A binder for this bacterial DUF4258 domain-containing protein faces a chemically mixed, mostly helical site. Greasy leucines lie among small polar side chains, with arginines and glutamates close by, so each spot poses a choice between covering carbon, offering a hydrogen bond and pairing a charge. All structures and binding effects described here are computed, not measured.

Target sequence: MKAPKLGRQELLNRVSLALTTGEYRILPHARQRCSERDVSLPDIEVVLEQGHHVPRRDRYDERLFNWSYCFEGQSVDGMPLRVIVAFEGWMLVVTVVRLGGGLEG

Starting antibody Fv: VH: EVQLVESGGDLVKPGGSLKLSCAASRFDPDIVLASWVRQTPDKRLEWVATINVVEGKIYYPDSVKGRFTISRDNAKNTLYLQMSSLRSEDTAMYYCARVARPHKFYWGQGTSVTVSS VL: DVVMTQTPLSLPVSLGDQASISCRSSQSLDNEDSSTLLHWYLQKPGQSPKVLMYKVSKRYSGVSDRFSGSGSGTDFTLKISRVEAEDLGVYFCSQAQQGPETFGAGTKLELK

The two are predicted to dock like this:
Amino acid sequence: MKAPKLGRQELLNRVSLALTTGEYRILPHARQRCSERDVSLPDIEVVLEQGHHVPRRDRYDERLFNWSYCFEGQSVDGMPLRVIVAFEGWMLVVTVVRLGGGLEG
Amino acid sequence: EVQLVESGGDLVKPGGSLKLSCAASRFDPDIVLASWVRQTPDKRLEWVATINVVEGKIYYPDSVKGRFTISRDNAKNTLYLQMSSLRSEDTAMYYCARVARPHKFYWGQGTSVTVSS
Amino acid sequence: DVVMTQTPLSLPVSLGDQASISCRSSQSLDNEDSSTLLHWYLQKPGQSPKVLMYKVSKRYSGVSDRFSGSGSGTDFTLKISRVEAEDLGVYFCSQAQQGPETFGAGTKLELK
């Protein structure tokens, strides 16, 4: 049985809370993606703070037994990024995708 | 913009109680943290209570734990600080503060509490 | 608790001077996974404190680019490239990295 999907206001507030308190983690393969794409922590944060939620790309993640949520926006230097987050107590950055480089899913 | 106005500060004797209020000018659905911070007469700042509005978690430093209680009334857009067993070292200007998405930090003007014989 | 030590406690300046304020924490504020929650506040005479800088180096909305913040680990600095009259007041650093949130004692920026 699937966990319920967060509503938009709760989702945005949970993201903002995590960024305010520092209660989030970048998962290992998301960290690897950042290294490969020259994406920094500030780039992830600005997308989550100033970008937009893309509900059609939200997915139930069977490994987490919970929903992941898609945010898109621009990095500090204007690079278009997609940031996928989930929640397990803390906010988890599950993956990061650099858009426009042929890796867009 | 949201404006925060504190009230309820007074002169009280040691061992007394006081309830502070912090009214917001409008409801803000983006608020994620609400706090009380005090400034003692030597101008030092000390955090004294926080409520995580998203999860409902409440935190106090050891200096006030068991004596102070933070609460809020969403219908009135008001944050409260109930203070009991007051001591002379609780004398301060008490500010309410809020953090809202996407990076909005609000402070009120403060309300003065004096604890003196 | 993390102790925040500011130097100097008083900083007399002339208008147009460069100013530099130091904040040192008793423990490292570095975080592998997230931004460092080191913030700066300015309290002008007769006013409440207001956030000036957050997460070490980010300027709050409406804050002049004459202000810059830097640092890592235990050592953090706020710089003002040219002091103006509106900059006078007391500057506080704070950390929210480790509970409880704690503040420095303040640095008073004042005219000579």

Numbering runs sequentially along each chain. Antibody residues are marked heavy-chain or light-chain, and all others belong to the target. Each trial modifies the best design so far and is compared with it.

Problem: Heavy-chain V32, in CDR-H1, rests against N13 and L17. What does V32->I do?

Solution: It is predicted to strengthen binding, and is carried forward. Isoleucine keeps those neighbours and also reaches S16 and T20. Its extra carbon probably fills space along the helix that valine leaves open.

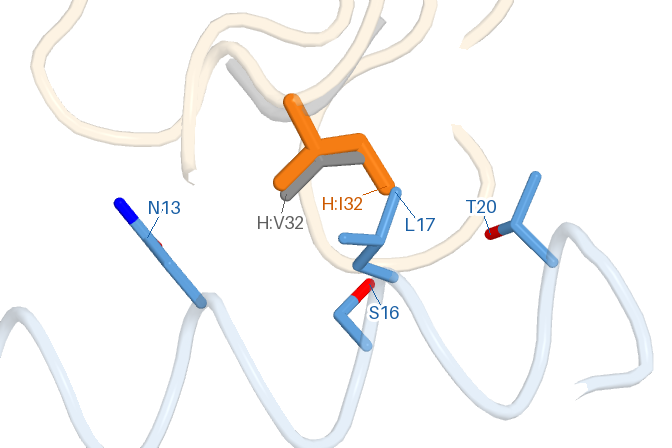
Heavy-chain V32->I beside N13, S16, L17 and T20, with the old side chain gray, the new one orange and target residues blue. The close-ups each come from a single predicted structure, whose polar contacts are dashed; the text counts only contacts that most of the models share.

Problem: Heavy-chain P102, in CDR-H3, grazes E49, and light-chain S34, in CDR-L1, lies against Y24. How do P102->L and S34->T fare together?

Solution: Predicted binding is stronger, and both mutations stay. The leucine brushes S16 and E49, while the threonine touches G22 as well as Y24. A closer fit may explain the gain, but neither mutation can be credited separately.

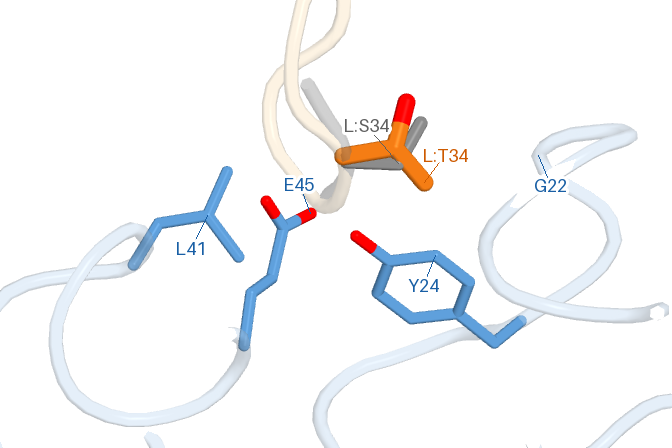
Light-chain S34->T with G22, Y24, L41 and E45.

Problem: Heavy-chain H103, in CDR-H3, touches and hydrogen-bonds to E49. What follows from H103->W?

Solution: This is a predicted gain, and tryptophan is retained. It still bonds to E49 and now covers L19 and T20. The indole seems suited to both jobs, with an NH for the carboxylate and a broad face for nonpolar surface.

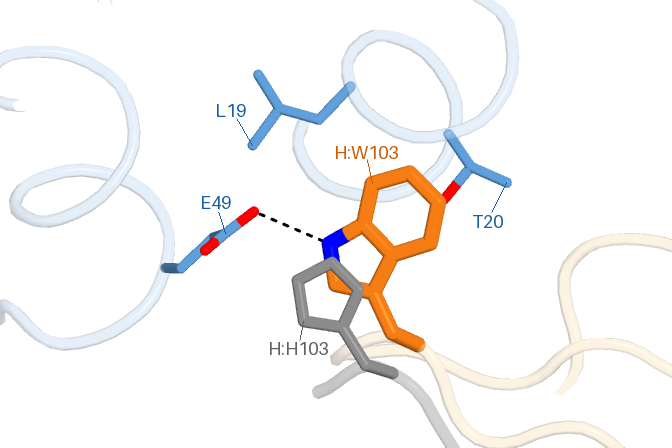
Heavy-chain H103->W with L19, T20 and E49.

Problem: Heavy-chain R101, in CDR-H3, lies along L12, N13 and S16, and light-chain L37, in CDR-L1, meets T21. What happens with R101->I and L37->M?

Solution: The variant is expected to be a much weaker binder and is set aside. Isoleucine reaches only S16, and methionine meets T20 instead of T21. Losing arginine's reach is a plausible cause, though the methionine may contribute.

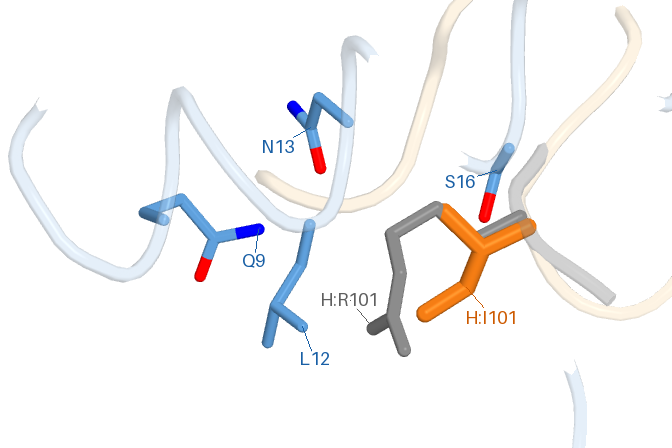
Heavy-chain R101->I with Q9, L12, N13 and S16.

Problem: Heavy-chain I32 spans N13, S16, L17 and T20, while heavy-chain W103 covers L19 and T20 and bonds to E49. What is the effect of I32->N with W103->V?

Solution: Predicted binding is far weaker, so both are dropped. Asparagine bonds to S16 and keeps L17 but loses N13 and T20. Valine touches only E49, bonding through the backbone. Together they probably leave too much of the helix uncovered.

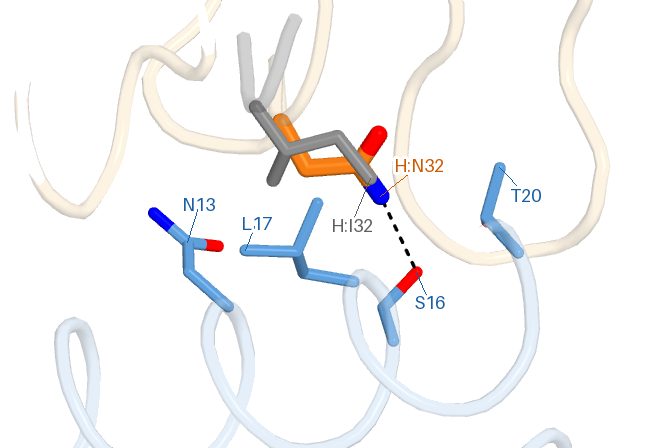
Heavy-chain I32->N with N13, S16, L17 and T20.

Problem: Heavy-chain I32 contacts N13, S16, L17 and T20. What does the reversal I32->V do in the present design?

Solution: It is predicted to weaken binding, and isoleucine stays. Valine gives up S16 and T20, and heavy-chain R101 loses L12 and N13. The extra carbon evidently still matters with the later mutations in place.

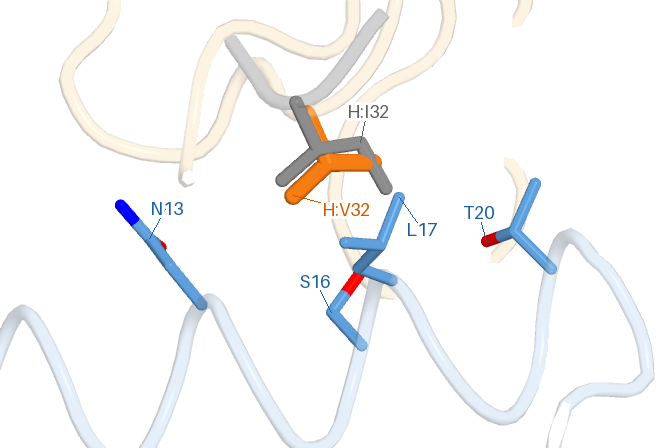
Heavy-chain I32->V with N13, S16, L17 and T20.

Problem: Heavy-chain W103 engages L19, T20 and E49, and light-chain S35, in CDR-L1, hydrogen-bonds to E45. How does W103->F with S35->R compare?

Solution: The pair is a predicted loss and is discarded. Phenylalanine keeps only T20 and has no ring NH to offer E49. Arginine forms a salt bridge with E45 and touches L41 and P42. The missing indole may outweigh that bridge, but the effects are not separated.

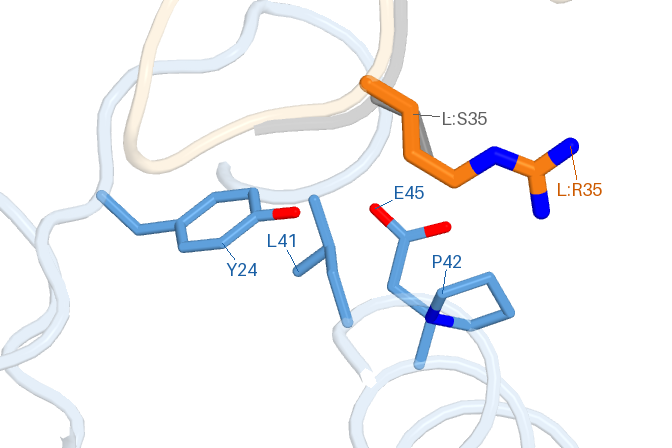
Light-chain S35->R with Y24, L41, P42 and E45.

Problem: Heavy-chain R101 runs past L12, N13 and S16. What comes of reversing its charge with R101->E?

Solution: Predicted binding falls sharply, and arginine stays. Glutamate makes no lasting target contact, while heavy-chain P29 loses its backbone bond to Q9. Arginine had no salt bridge here, so its length may matter as much as its charge.

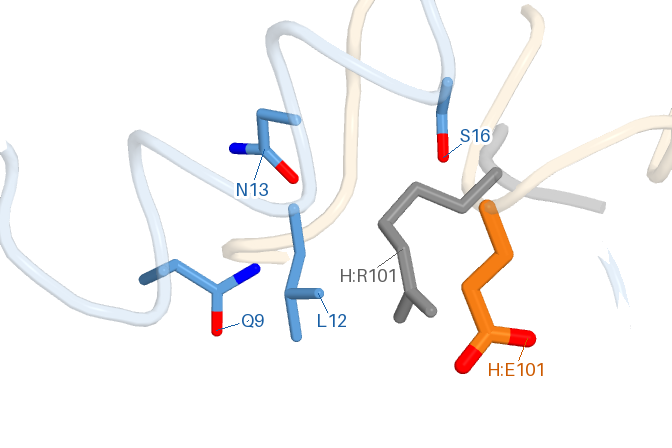
Heavy-chain R101->E with Q9, L12, N13 and S16.

Problem: Light-chain S35 bonds to E45 through both side chain and backbone. What does S35->L change?

Solution: Predicted binding is about the same, and serine remains. Leucine trades those bonds for contact with L41, P42 and E45, apparently a roughly even exchange.

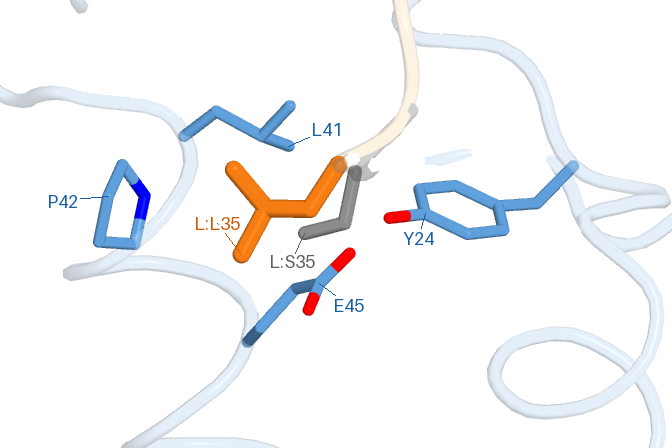
Light-chain S35->L with Y24, L41, P42 and E45.

Problem: Heavy-chain E55, in CDR-H2, forms a salt bridge with R14. How does E55->Y fare?

Solution: It is expected to bind about as well, and is not adopted. Tyrosine lies against R14 and L17, where its ring may make up for the lost charge pair.

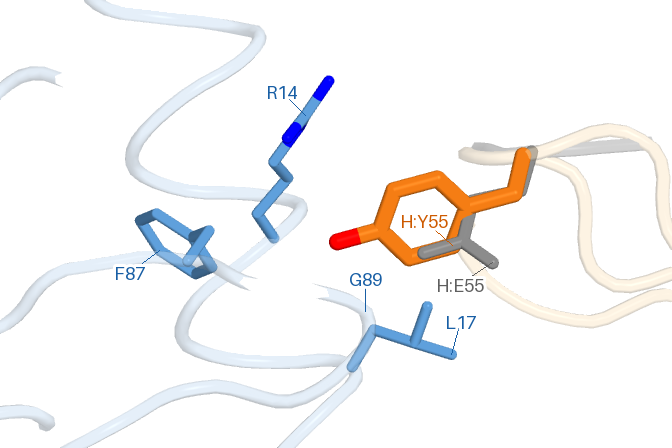
Heavy-chain E55->Y with R14, L17, F87 and G89.

Problem: Heavy-chain I32 touches N13, S16, L17 and T20, and heavy-chain R101 touches L12, N13 and S16. What results from I32->N with R101->T?

Solution: The combination is predicted to weaken binding greatly and is rejected. Asparagine bonds to S16 and touches L17, while threonine reaches only S16. Neither meets N13, which suggests that small polar groups cover this helix poorly, though each one's share is unknown.

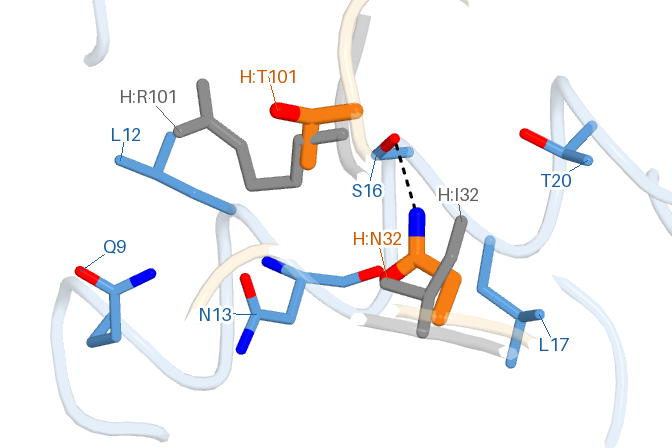
Heavy-chain I32->N and R101->T with Q9, L12, N13, S16, L17 and T20.

Problem: Heavy-chain I32 sits against N13, S16, L17 and T20, and light-chain T34 against G22 and Y24. What if I32->V and T34->S restore both starting residues?

Solution: The result is expected to be a weaker binder, so neither is kept. Valine again loses S16 and T20, whereas serine holds G22 and Y24. Valine alone gave a similar predicted loss, so it probably accounts for this one.

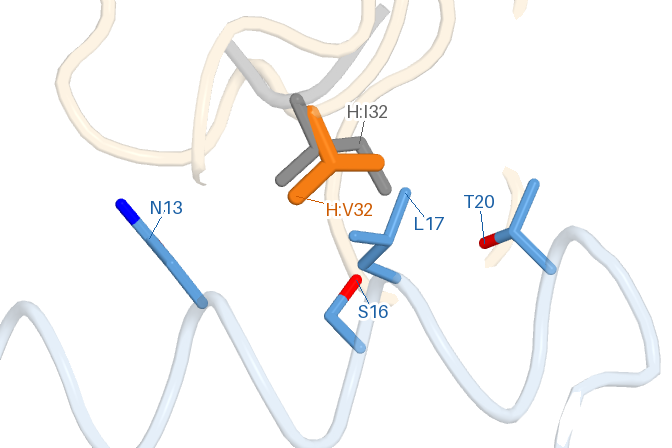
Heavy-chain I32->V with N13, S16, L17 and T20.

Problem: Heavy-chain L33, in CDR-H1, meets L17. What does the larger side chain of L33->F do?

Solution: It brings a large predicted loss, and leucine stays. Phenylalanine touches L17 and T21, but heavy-chain I32 loses T20, heavy-chain E55 its bridge to R14, and heavy-chain R101 its contact with N13. The ring may be too bulky to let its neighbours settle.

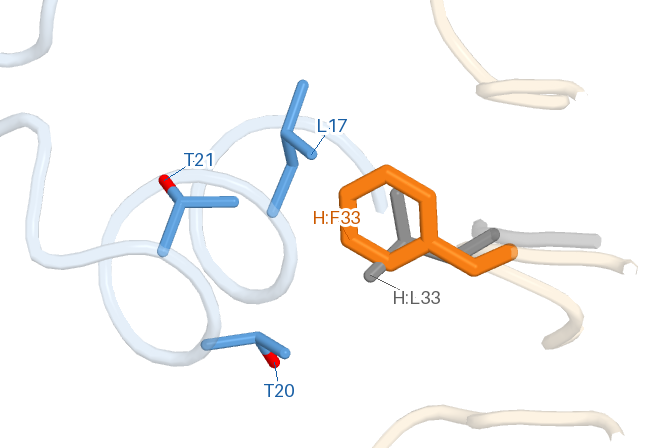
Heavy-chain L33->F with L17, T20 and T21.

Problem: Heavy-chain I32 fits among N13, S16, L17 and T20. How does I32->K compare?

Solution: Predicted binding is much weaker, and lysine is rejected. It bonds to N13 and still touches S16, L17 and T20, but heavy-chain P29 and D30 lose their hydrogen bonds to the target. A long, charged side chain without an acidic partner probably unsettles the loop.

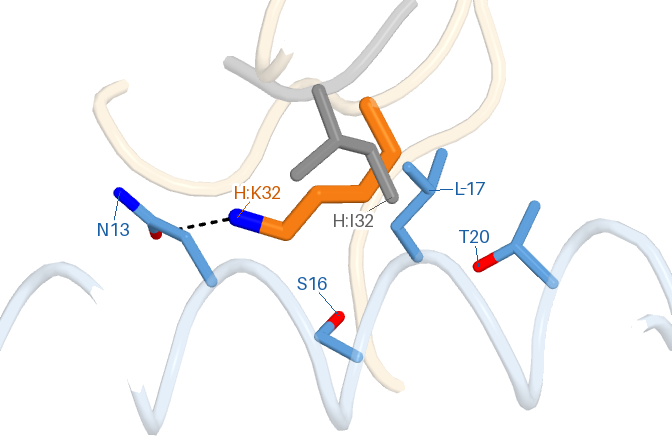
Heavy-chain I32->K with N13, S16, L17 and T20.

Problem: Heavy-chain W103 covers L19 and T20 while bonding to E49. What is the effect of W103->R?

Solution: It is predicted to weaken binding, so tryptophan remains. Arginine makes a salt bridge with E49 but leaves L19 and T20. Pairing the charge seems a poor substitute for covering that surface.

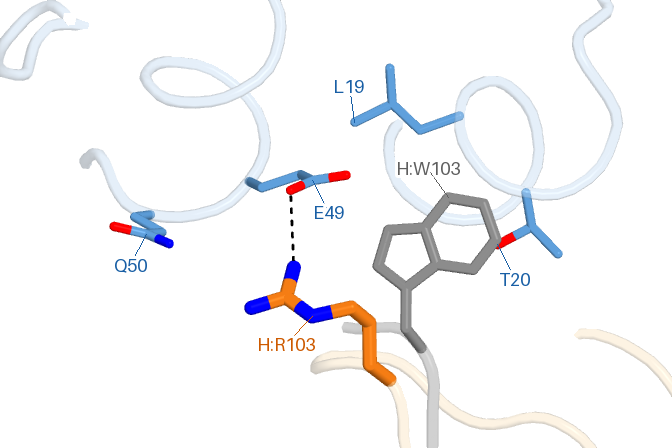
Heavy-chain W103->R with L19, T20, E49 and Q50.

Problem: Heavy-chain Y59, in CDR-H2, just brushes E23. What happens with Y59->G?

Solution: Predicted binding is essentially unchanged, and tyrosine is left in place. Glycine has no persistent target contact, suggesting that the ring contributes little at this edge.

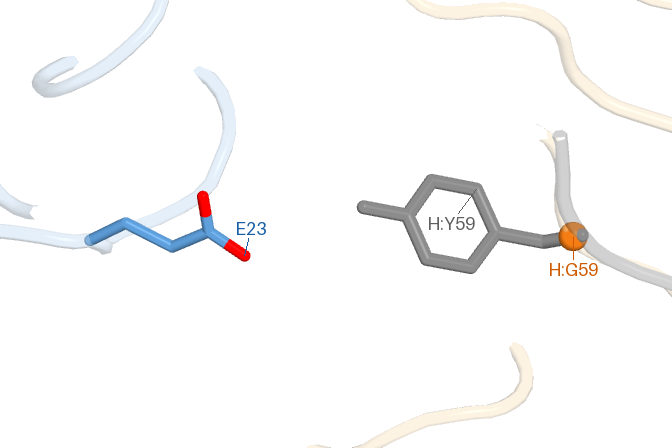
Heavy-chain Y59->G with E23.

Problem: Heavy-chain L102 touches E49 and bonds to S16 through its backbone, while light-chain Q98, in CDR-L3, has no stable target contact. How do L102->W and Q98->K fare?

Solution: They are predicted to strengthen binding, and both are kept. Tryptophan preserves the backbone bond and lies against L12, V15, S16 and E49, and heavy-chain R101 gains a hydrogen bond to N13. The lysine remains out of steady contact. Wider nonpolar coverage is the likeliest reason, although neither mutation is tested alone.

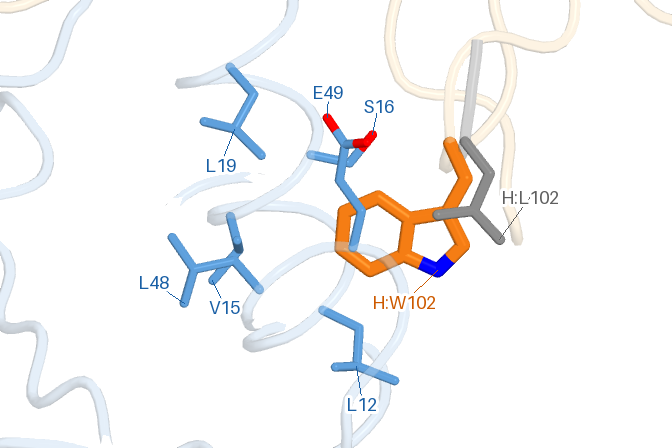
Heavy-chain L102->W with L12, V15, S16, L19, L48 and E49.

That variant is the best overall and is expected to be a much stronger binder than the start. It carries heavy-chain V32->I, P102->W (by way of leucine) and H103->W, with light-chain S34->T and Q98->K.

Final design: VH: EVQLVESGGDLVKPGGSLKLSCAASRFDPDIILASWVRQTPDKRLEWVATINVVEGKIYYPDSVKGRFTISRDNAKNTLYLQMSSLRSEDTAMYYCARVARWWKFYWGQGTSVTVSS VL: DVVMTQTPLSLPVSLGDQASISCRSSQSLDNEDTSTLLHWYLQKPGQSPKVLMYKVSKRYSGVSDRFSGSGSGTDFTLKISRVEAEDLGVYFCSQAQKGPETFGAGTKLELK

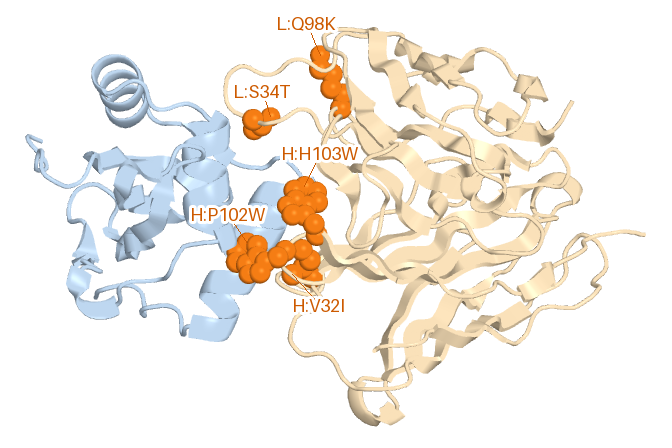
The final complex, with the target pale blue, the antibody pale orange and side chains that differ from the start as orange spheres.

The predictions favor close coverage of the target helix from L12 to T20. In the heavy chain, that means isoleucine at 32, the moderate bulk of leucine at 33, the long arginine at 101, and tryptophan at 103 to cover L19 and T20 while bonding to E49. Tryptophan at 102 probably extends the coverage to V15. Around this core, the modelled interface includes heavy-chain P29 and D30 bonding to Q9, light-chain D33 pairing with R31, and light-chain K55 pairing with E45 and E49, none of them tested by mutation. Light-chain 35 and heavy-chain 55 and 59 appear more tolerant.

The predictions argue against a smaller or charged residue at heavy-chain 32, a phenyl ring at 33, an acid or probably any short side chain at 101, and trading the indole at 103 for a salt bridge. New polar bonds appear to be of little use here when they cost the close fit along the helix.